# Nanobody design against a BTB domain-containing protein

The target was a BTB domain-containing protein from Triticinae.

Target sequence: MQPAVFRALLHFIYTDSLPGGEDEDTEMAQLLLVAADRYAMERLKLVCQSILCKDLNVDTVATTLALADQHNCDELKDGCLEFIEISDTNAMDDVVATQGFKDLKVTCPSLIVDALEKRRKFRKA

Starting nanobody, numbered sequentially along the chain: QVQLQESGGGLVQPGGSLTLSCAASGYTGGIPTMGWFRQAPGKENEGVAAINYSGSTITYADSVKGRFTISRDNAKDTVYLRMNSLKPEDTAIYYCASGFGLRLRGEFVNYWGQGTQVTVSS

Computed backbone of the complex, before any changes:
Amino acid sequence: MQPAVFRALLHFIYTDSLPGGEDEDTEMAQLLLVAADRYAMERLKLVCQSILCKDLNVDTVATTLALADQHNCDELKDGCLEFIEISDTNAMDDVVATQGFKDLKVTCPSLIVDALEKRRKFRKA
Amino acid sequence: QVQLQESGGGLVQPGGSLTLSCAASGYTGGIPTMGWFRQAPGKENEGVAAINYSGSTITYADSVKGRFTISRDNAKDTVYLRMNSLKPEDTAIYYCASGFGLRLRGEFVNYWGQGTQVTVSS
């Protein structure tokens, strides 16, 4: 565990809040989500999901979707899938070009199918 | 800068009806799940109804099922809450909300409106 992640965990235990509040960066929130799930810190897990959902963009959504699936974050997973469903063609091209999306094609192609099915069913490209 | 603007609140007698509207602006692309929450004086905020972008997923609080109907018009970027058979316990400030993956718990609300008062009184 990185020292910054450990300090943020301790801060949360003592204060019920993160050092950066709702302005934690995406990478830190992702690392904290993994730690919160590992140590069964359910309130921190929800706080991290809220931060990641607010910070969703074309560069982060595929990685966040993978984490949400891996760590049973159903609400965050639904948020990522909705982001993809409503993205325009240019935004979707950017998502597909990310390393996170390329990684998903290898590690969990069923998530890709789920995302594309939601997009096809309710979107007119 | 996303903005949510509610309208349609007011005073109504028990058994009456109202329709609330919420117009969203400032989103790039489609507007994610939208919903309605309410807060009665001295009570906690309560999720009332939510509807996703396509309208394929709709949820209601048990207390309003069968009486309230949520719908959306994506051409106008507007969500509606049709409230029928209103009761005094429906009296509250009603807030529009939006967010990716939004559910009635309110954990994933990205944006809130300013609220519109609904008063059900004989």

All structures and binding changes here were predicted by computation, and none was observed experimentally.

## The CDR loops around target E82 and I86

The first candidate carried F100S in the binder's CDR3, where the phenylalanine had packed against target L56, G79, E82, F83 and I86. For binding, the mutation was predicted to be highly detrimental, and it was dropped. No reliable bound structure emerged, probably because a small polar serine could not cover this largely hydrophobic patch.

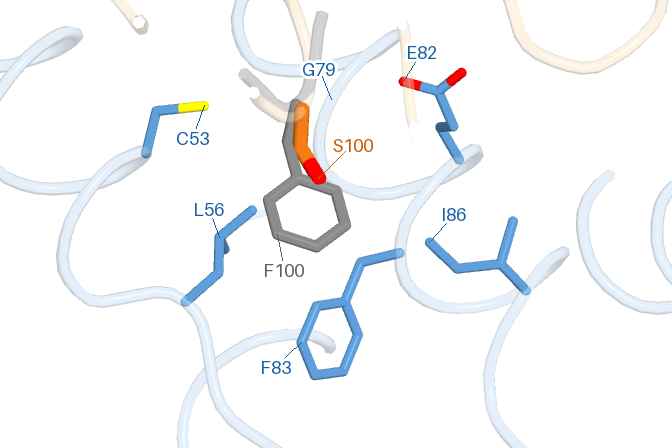
F100S near target L56, G79, F83 and I86, with the old side chain gray, the new one orange and target residues blue. Each close-up shows one of several predicted models, with close polar atoms joined by dashes; the text follows the consensus of the predictions, so the two can differ.

The next candidate paired F100L with Y53F in CDR2, where the tyrosine had rested on target I86. In silico, affinity improved over the starting design, and both mutations were kept. Binder F53 packed on target E82, E85, I86 and F122, with a backbone hydrogen bond to E82, while L100 covered only target G79, E82 and F83. Losing the hydroxyl may have let ring 53 settle more closely, but neither mutation was tested alone.

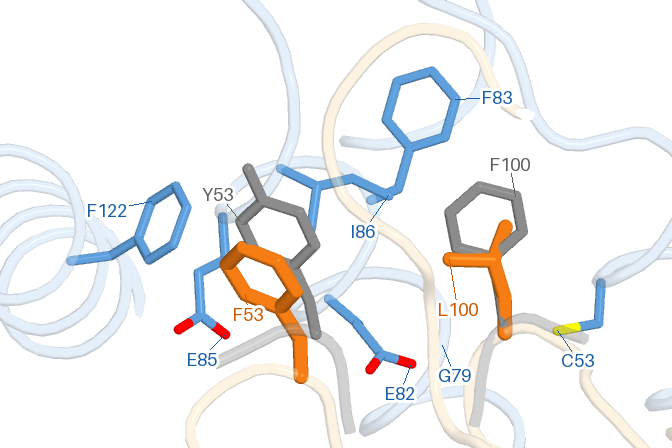
Y53F and F100L beside target E82, F83, E85, I86 and F122.

P32G and L100F came together, replacing a CDR1 proline that lay on target I86 and the leucine on target G79, E82 and F83. The swap was expected to leave a much weaker binder than the best design so far, and was discarded. Binder F100 regained its wider footprint, but G32 only grazed the target and F53 lost target E85. Glycine may have loosened CDR1, although its effect was not isolated.

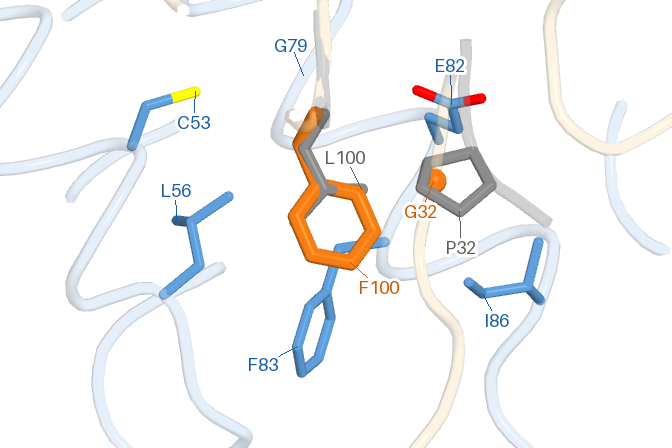
P32G and L100F near target L56, E82, F83 and I86.

## CDR3 and the neighboring CDR2 edge

R105F replaced a CDR3 arginine that packed on target L46 and formed a salt bridge with target E75. With it, the binder likely ranked above the best design so far, and the mutation was carried forward. The phenylalanine kept the L46 contact, while the salt bridge disappeared, as did a backbone hydrogen bond from binder G101 to target E82. A nonpolar ring against leucine was plausibly worth more than an exposed charge pair.

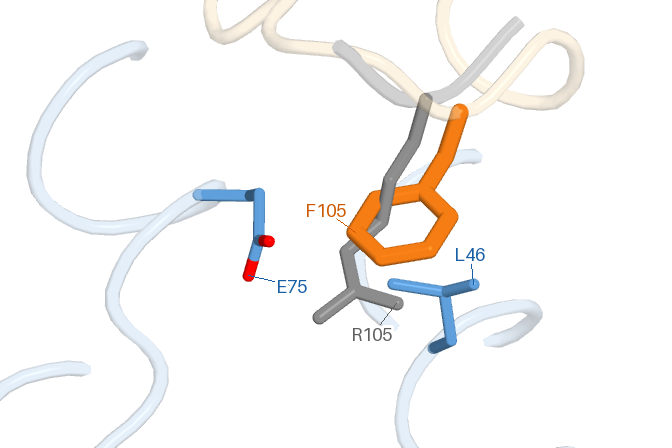
R105F beside target L46 and E75.

G99Y put a large ring on a CDR3 glycine that had only brushed target E82. The binder was now predicted to bind far less readily, so glycine stayed. The tyrosine gained no real contact, although binder G30 formed a backbone hydrogen bond with target I86. The contacts did not explain the loss; the ring may have disturbed the loop's shape.

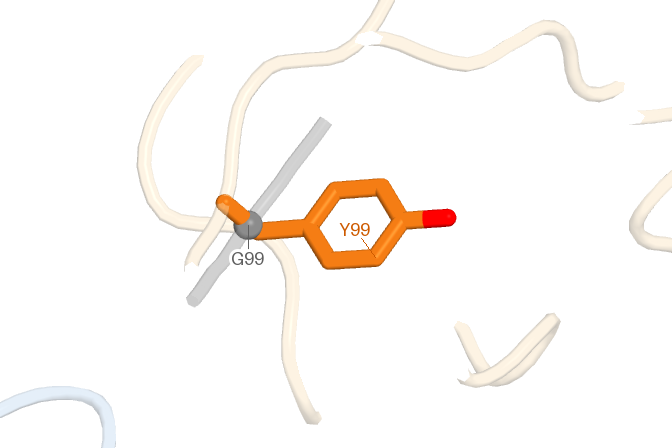
G99Y, with no target residue close enough to be drawn.

S54N changed a CDR2 serine that lay just within reach of target E85. Its modelled effect on binding was about neutral, and it was not adopted. The asparagine made no lasting contact, suggesting that this position mattered little, despite small contact gains elsewhere.

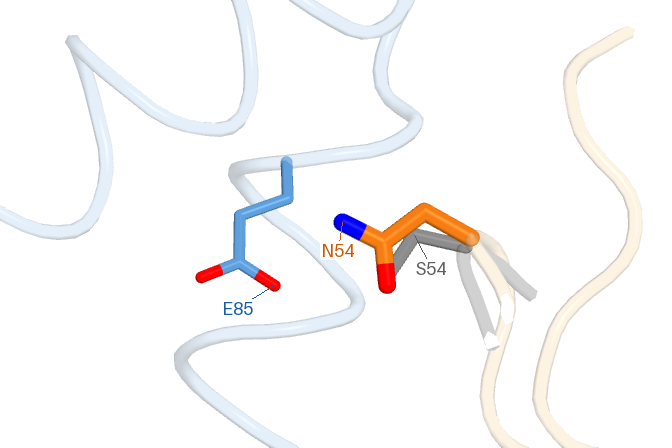
S54N near target E85.

## CDR3 across the target's helices

L100N and F108L altered two hydrophobic CDR3 residues. The leucine had packed on target E82 and F83, and the phenylalanine on target L46, Q49, S50, C53 and E75. Computed affinity declined sharply relative to the best design so far, and the pair was dropped. Binder N100 lay against target L56, G79 and F83, while L108 lost target L46 and S50. Binder F105 also left target L46, and E107 lost a salt bridge with target R43. A polar amide on a greasy patch and a smaller residue at 108 could each have contributed.

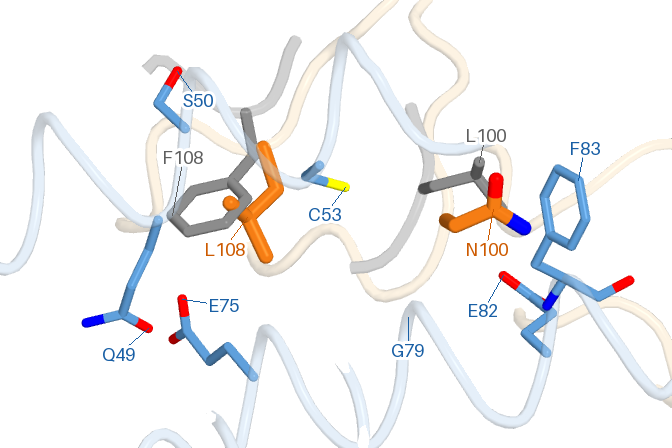
L100N and F108L among target Q49, S50, C53, E75 and F83.

V109E replaced a CDR3 valine whose backbone hydrogen-bonded to target K54. The swap was predicted to give a much weaker binder and was not kept. Instead of pairing with the lysine, the glutamate hardly met it. Binder E107 lost its bonds to target R43 and K54, and F105 lost target L46, suggesting that the added charge unsettled this stretch of the loop.

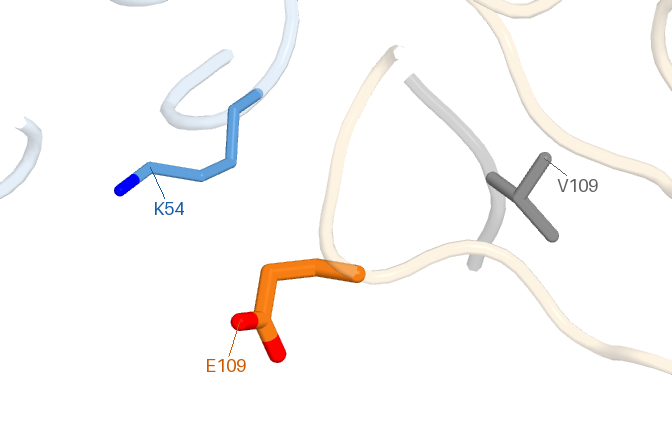
V109E near target K54, with the old binder laid onto the new pose.

Another candidate combined L100F, at the leucine on target E82 and F83, with F108R, at the ring spanning target L46 to E75. It likely ranked far below the best design so far and was set aside. The binder shifted on the target. Its R108 hydrogen-bonded to the backbone of target E75 but lost L46 and Q49. Binder F100 packed broadly, yet F53 lost target E82 and E85. Arginine may have been a poor substitute for the ring, though the two effects could not be separated.

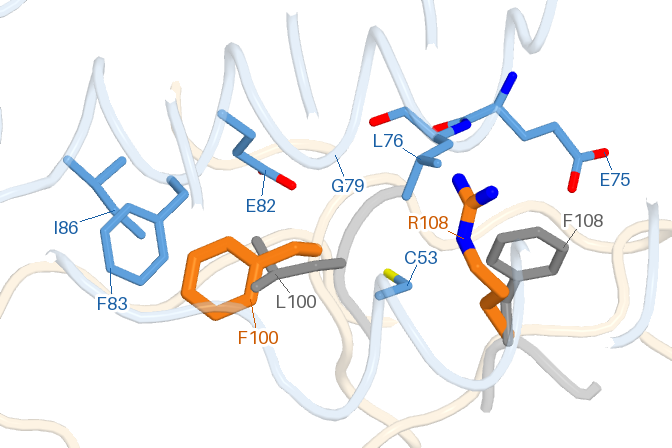
L100F and F108R near target C53, E75, F83 and I86.

L100I and G101D changed that same leucine and the adjacent glycine, which lightly touched target C53, E75, G79 and E82. Together they were predicted to be highly detrimental to binding, and neither was kept. The complex could not be modelled with confidence. Aspartate may have been repelled by the acidic target residues nearby, or the branched isoleucine may have fitted poorly.

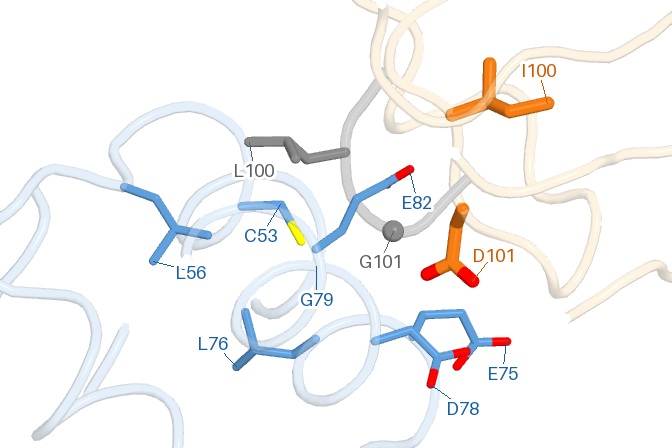
L100I and G101D near target E75, D78, G79 and E82, with the variant laid onto the earlier design's pose.

S56Y and G101S replaced a CDR2 serine at the fringe of target K118 and the same lightly touching glycine. In silico, affinity fell far below the best design so far, so both were dropped. Binder Y56 found no stable contact. Binder S101 packed on target D78 and hydrogen-bonded to the backbone of target E75 and, through its own backbone, to E82. These gains did not explain the decline, though CDR3 may have needed glycine's conformational freedom.

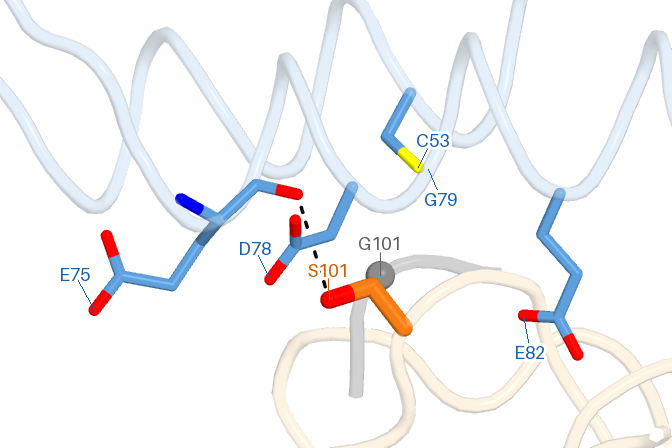
G101S among target C53, E75, D78, G79 and E82.

L100S alone shortened the side chain resting on target E82 and F83. It was expected to leave a far weaker binder and was discarded. Serine only skimmed target C53, L56, G79 and E82, again suggesting that this site needed nonpolar bulk.

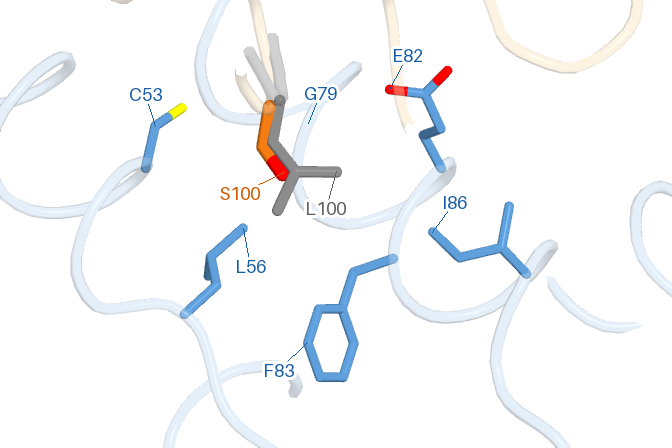
L100S facing target L56, G79, E82 and F83.

F108L and V109T changed the ring on target Q49, S50 and C53 and the valine whose backbone bonded to target K54. The candidate likely ranked far below the best design so far and went no further. No dependable pose was found. Reduced packing at 108 was a plausible cause, but the threonine could also have contributed.

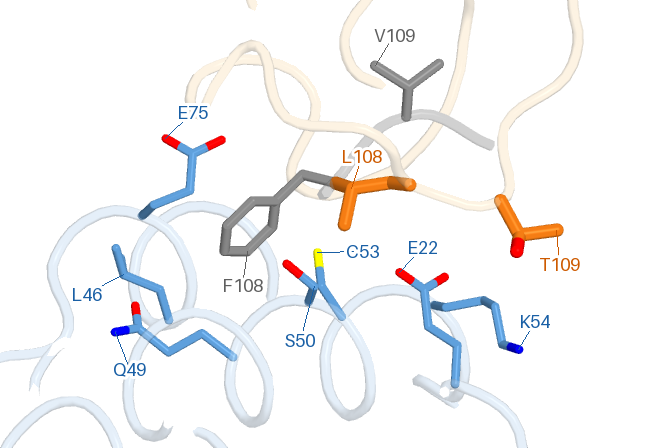
F108L and V109T near target L46, S50, C53 and K54.

F108N alone removed the ring from target L46, Q49, S50, C53 and E75. The binder was now computed to bind much less readily, so phenylalanine stayed. Asparagine offered just a hydrogen bond to target S50, and binder F105 and E107 lost their holds on target L46, R43 and K54. The ring apparently both covered the surface and positioned its neighbors.

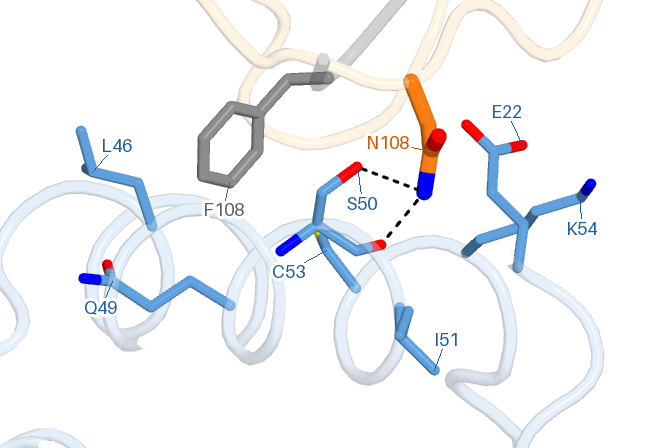
F108N near target L46, Q49, S50 and C53.

## CDR1 and CDR3 at target E82

T33N replaced a CDR1 threonine that hydrogen-bonded to target E82 through both backbone and side chain. The mutation was predicted to be detrimental and was not kept. Only the backbone bond survived, probably because the amide could not match the placement of threonine's hydroxyl.

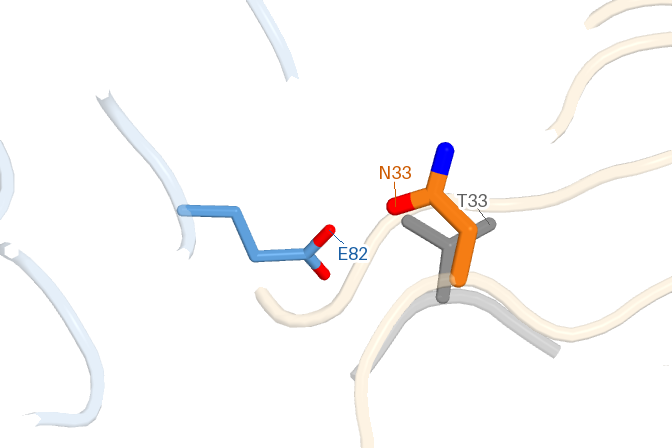
T33N beside target E82.

L100Y put an aromatic ring in place of the leucine on target E82 and F83. Modelled affinity improved over the best design so far, and the mutation was kept. Tyrosine packed on target L56 and G79 as well as E82 and F83, so fuller coverage of the patch was the likely reason.

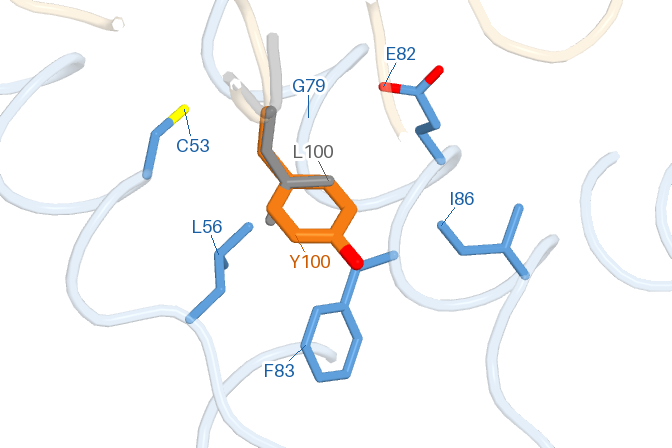
L100Y against target L56, G79, E82 and F83.

## The complete interface

The best design overall carried Y53F, F100Y and R105F. It was predicted to bind far better than the starting nanobody, with a confidently modelled interface.

Final sequence: QVQLQESGGGLVQPGGSLTLSCAASGYTGGIPTMGWFRQAPGKENEGVAAINFSGSTITYADSVKGRFTISRDNAKDTVYLRMNSLKPEDTAIYYCASGYGLRLFGEFVNYWGQGTQVTVSS

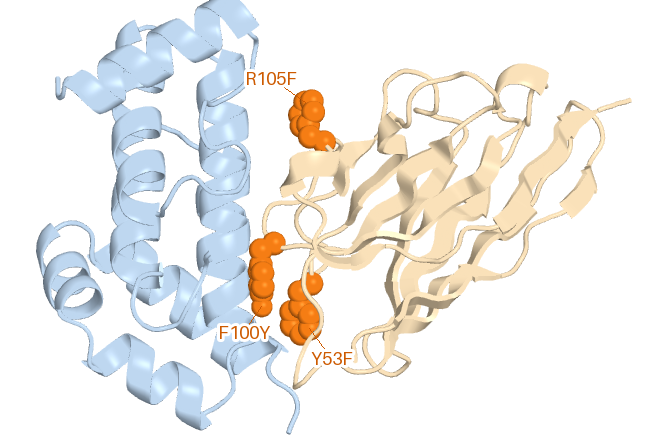
The final complex, with the target pale blue, the binder pale orange and side chains that differ from the start as orange spheres.

The predictions favored large, mostly nonpolar side chains at two binder anchors: tyrosine at 100, over target L56, G79, E82 and F83, and phenylalanine at 108, over target L46, Q49, S50, C53 and E75. They also preferred phenylalanine to arginine at 105, against target L46. Binder F53, which arrived in a pair, joined P32 on target I86. Polar support came from binder T33's two hydrogen bonds to target E82, R103's salt bridge with target D78 and E107's backbone bond to target K54.

The predictions disfavored small polar residues at either anchor, asparagine at 33, tyrosine at 99 and glutamate at 109. Replacing binder P32 or G101 also scored poorly, but was only tried alongside other mutations. Overall, they favored aromatic packing on the target's helices with the CDR3 glycines left intact.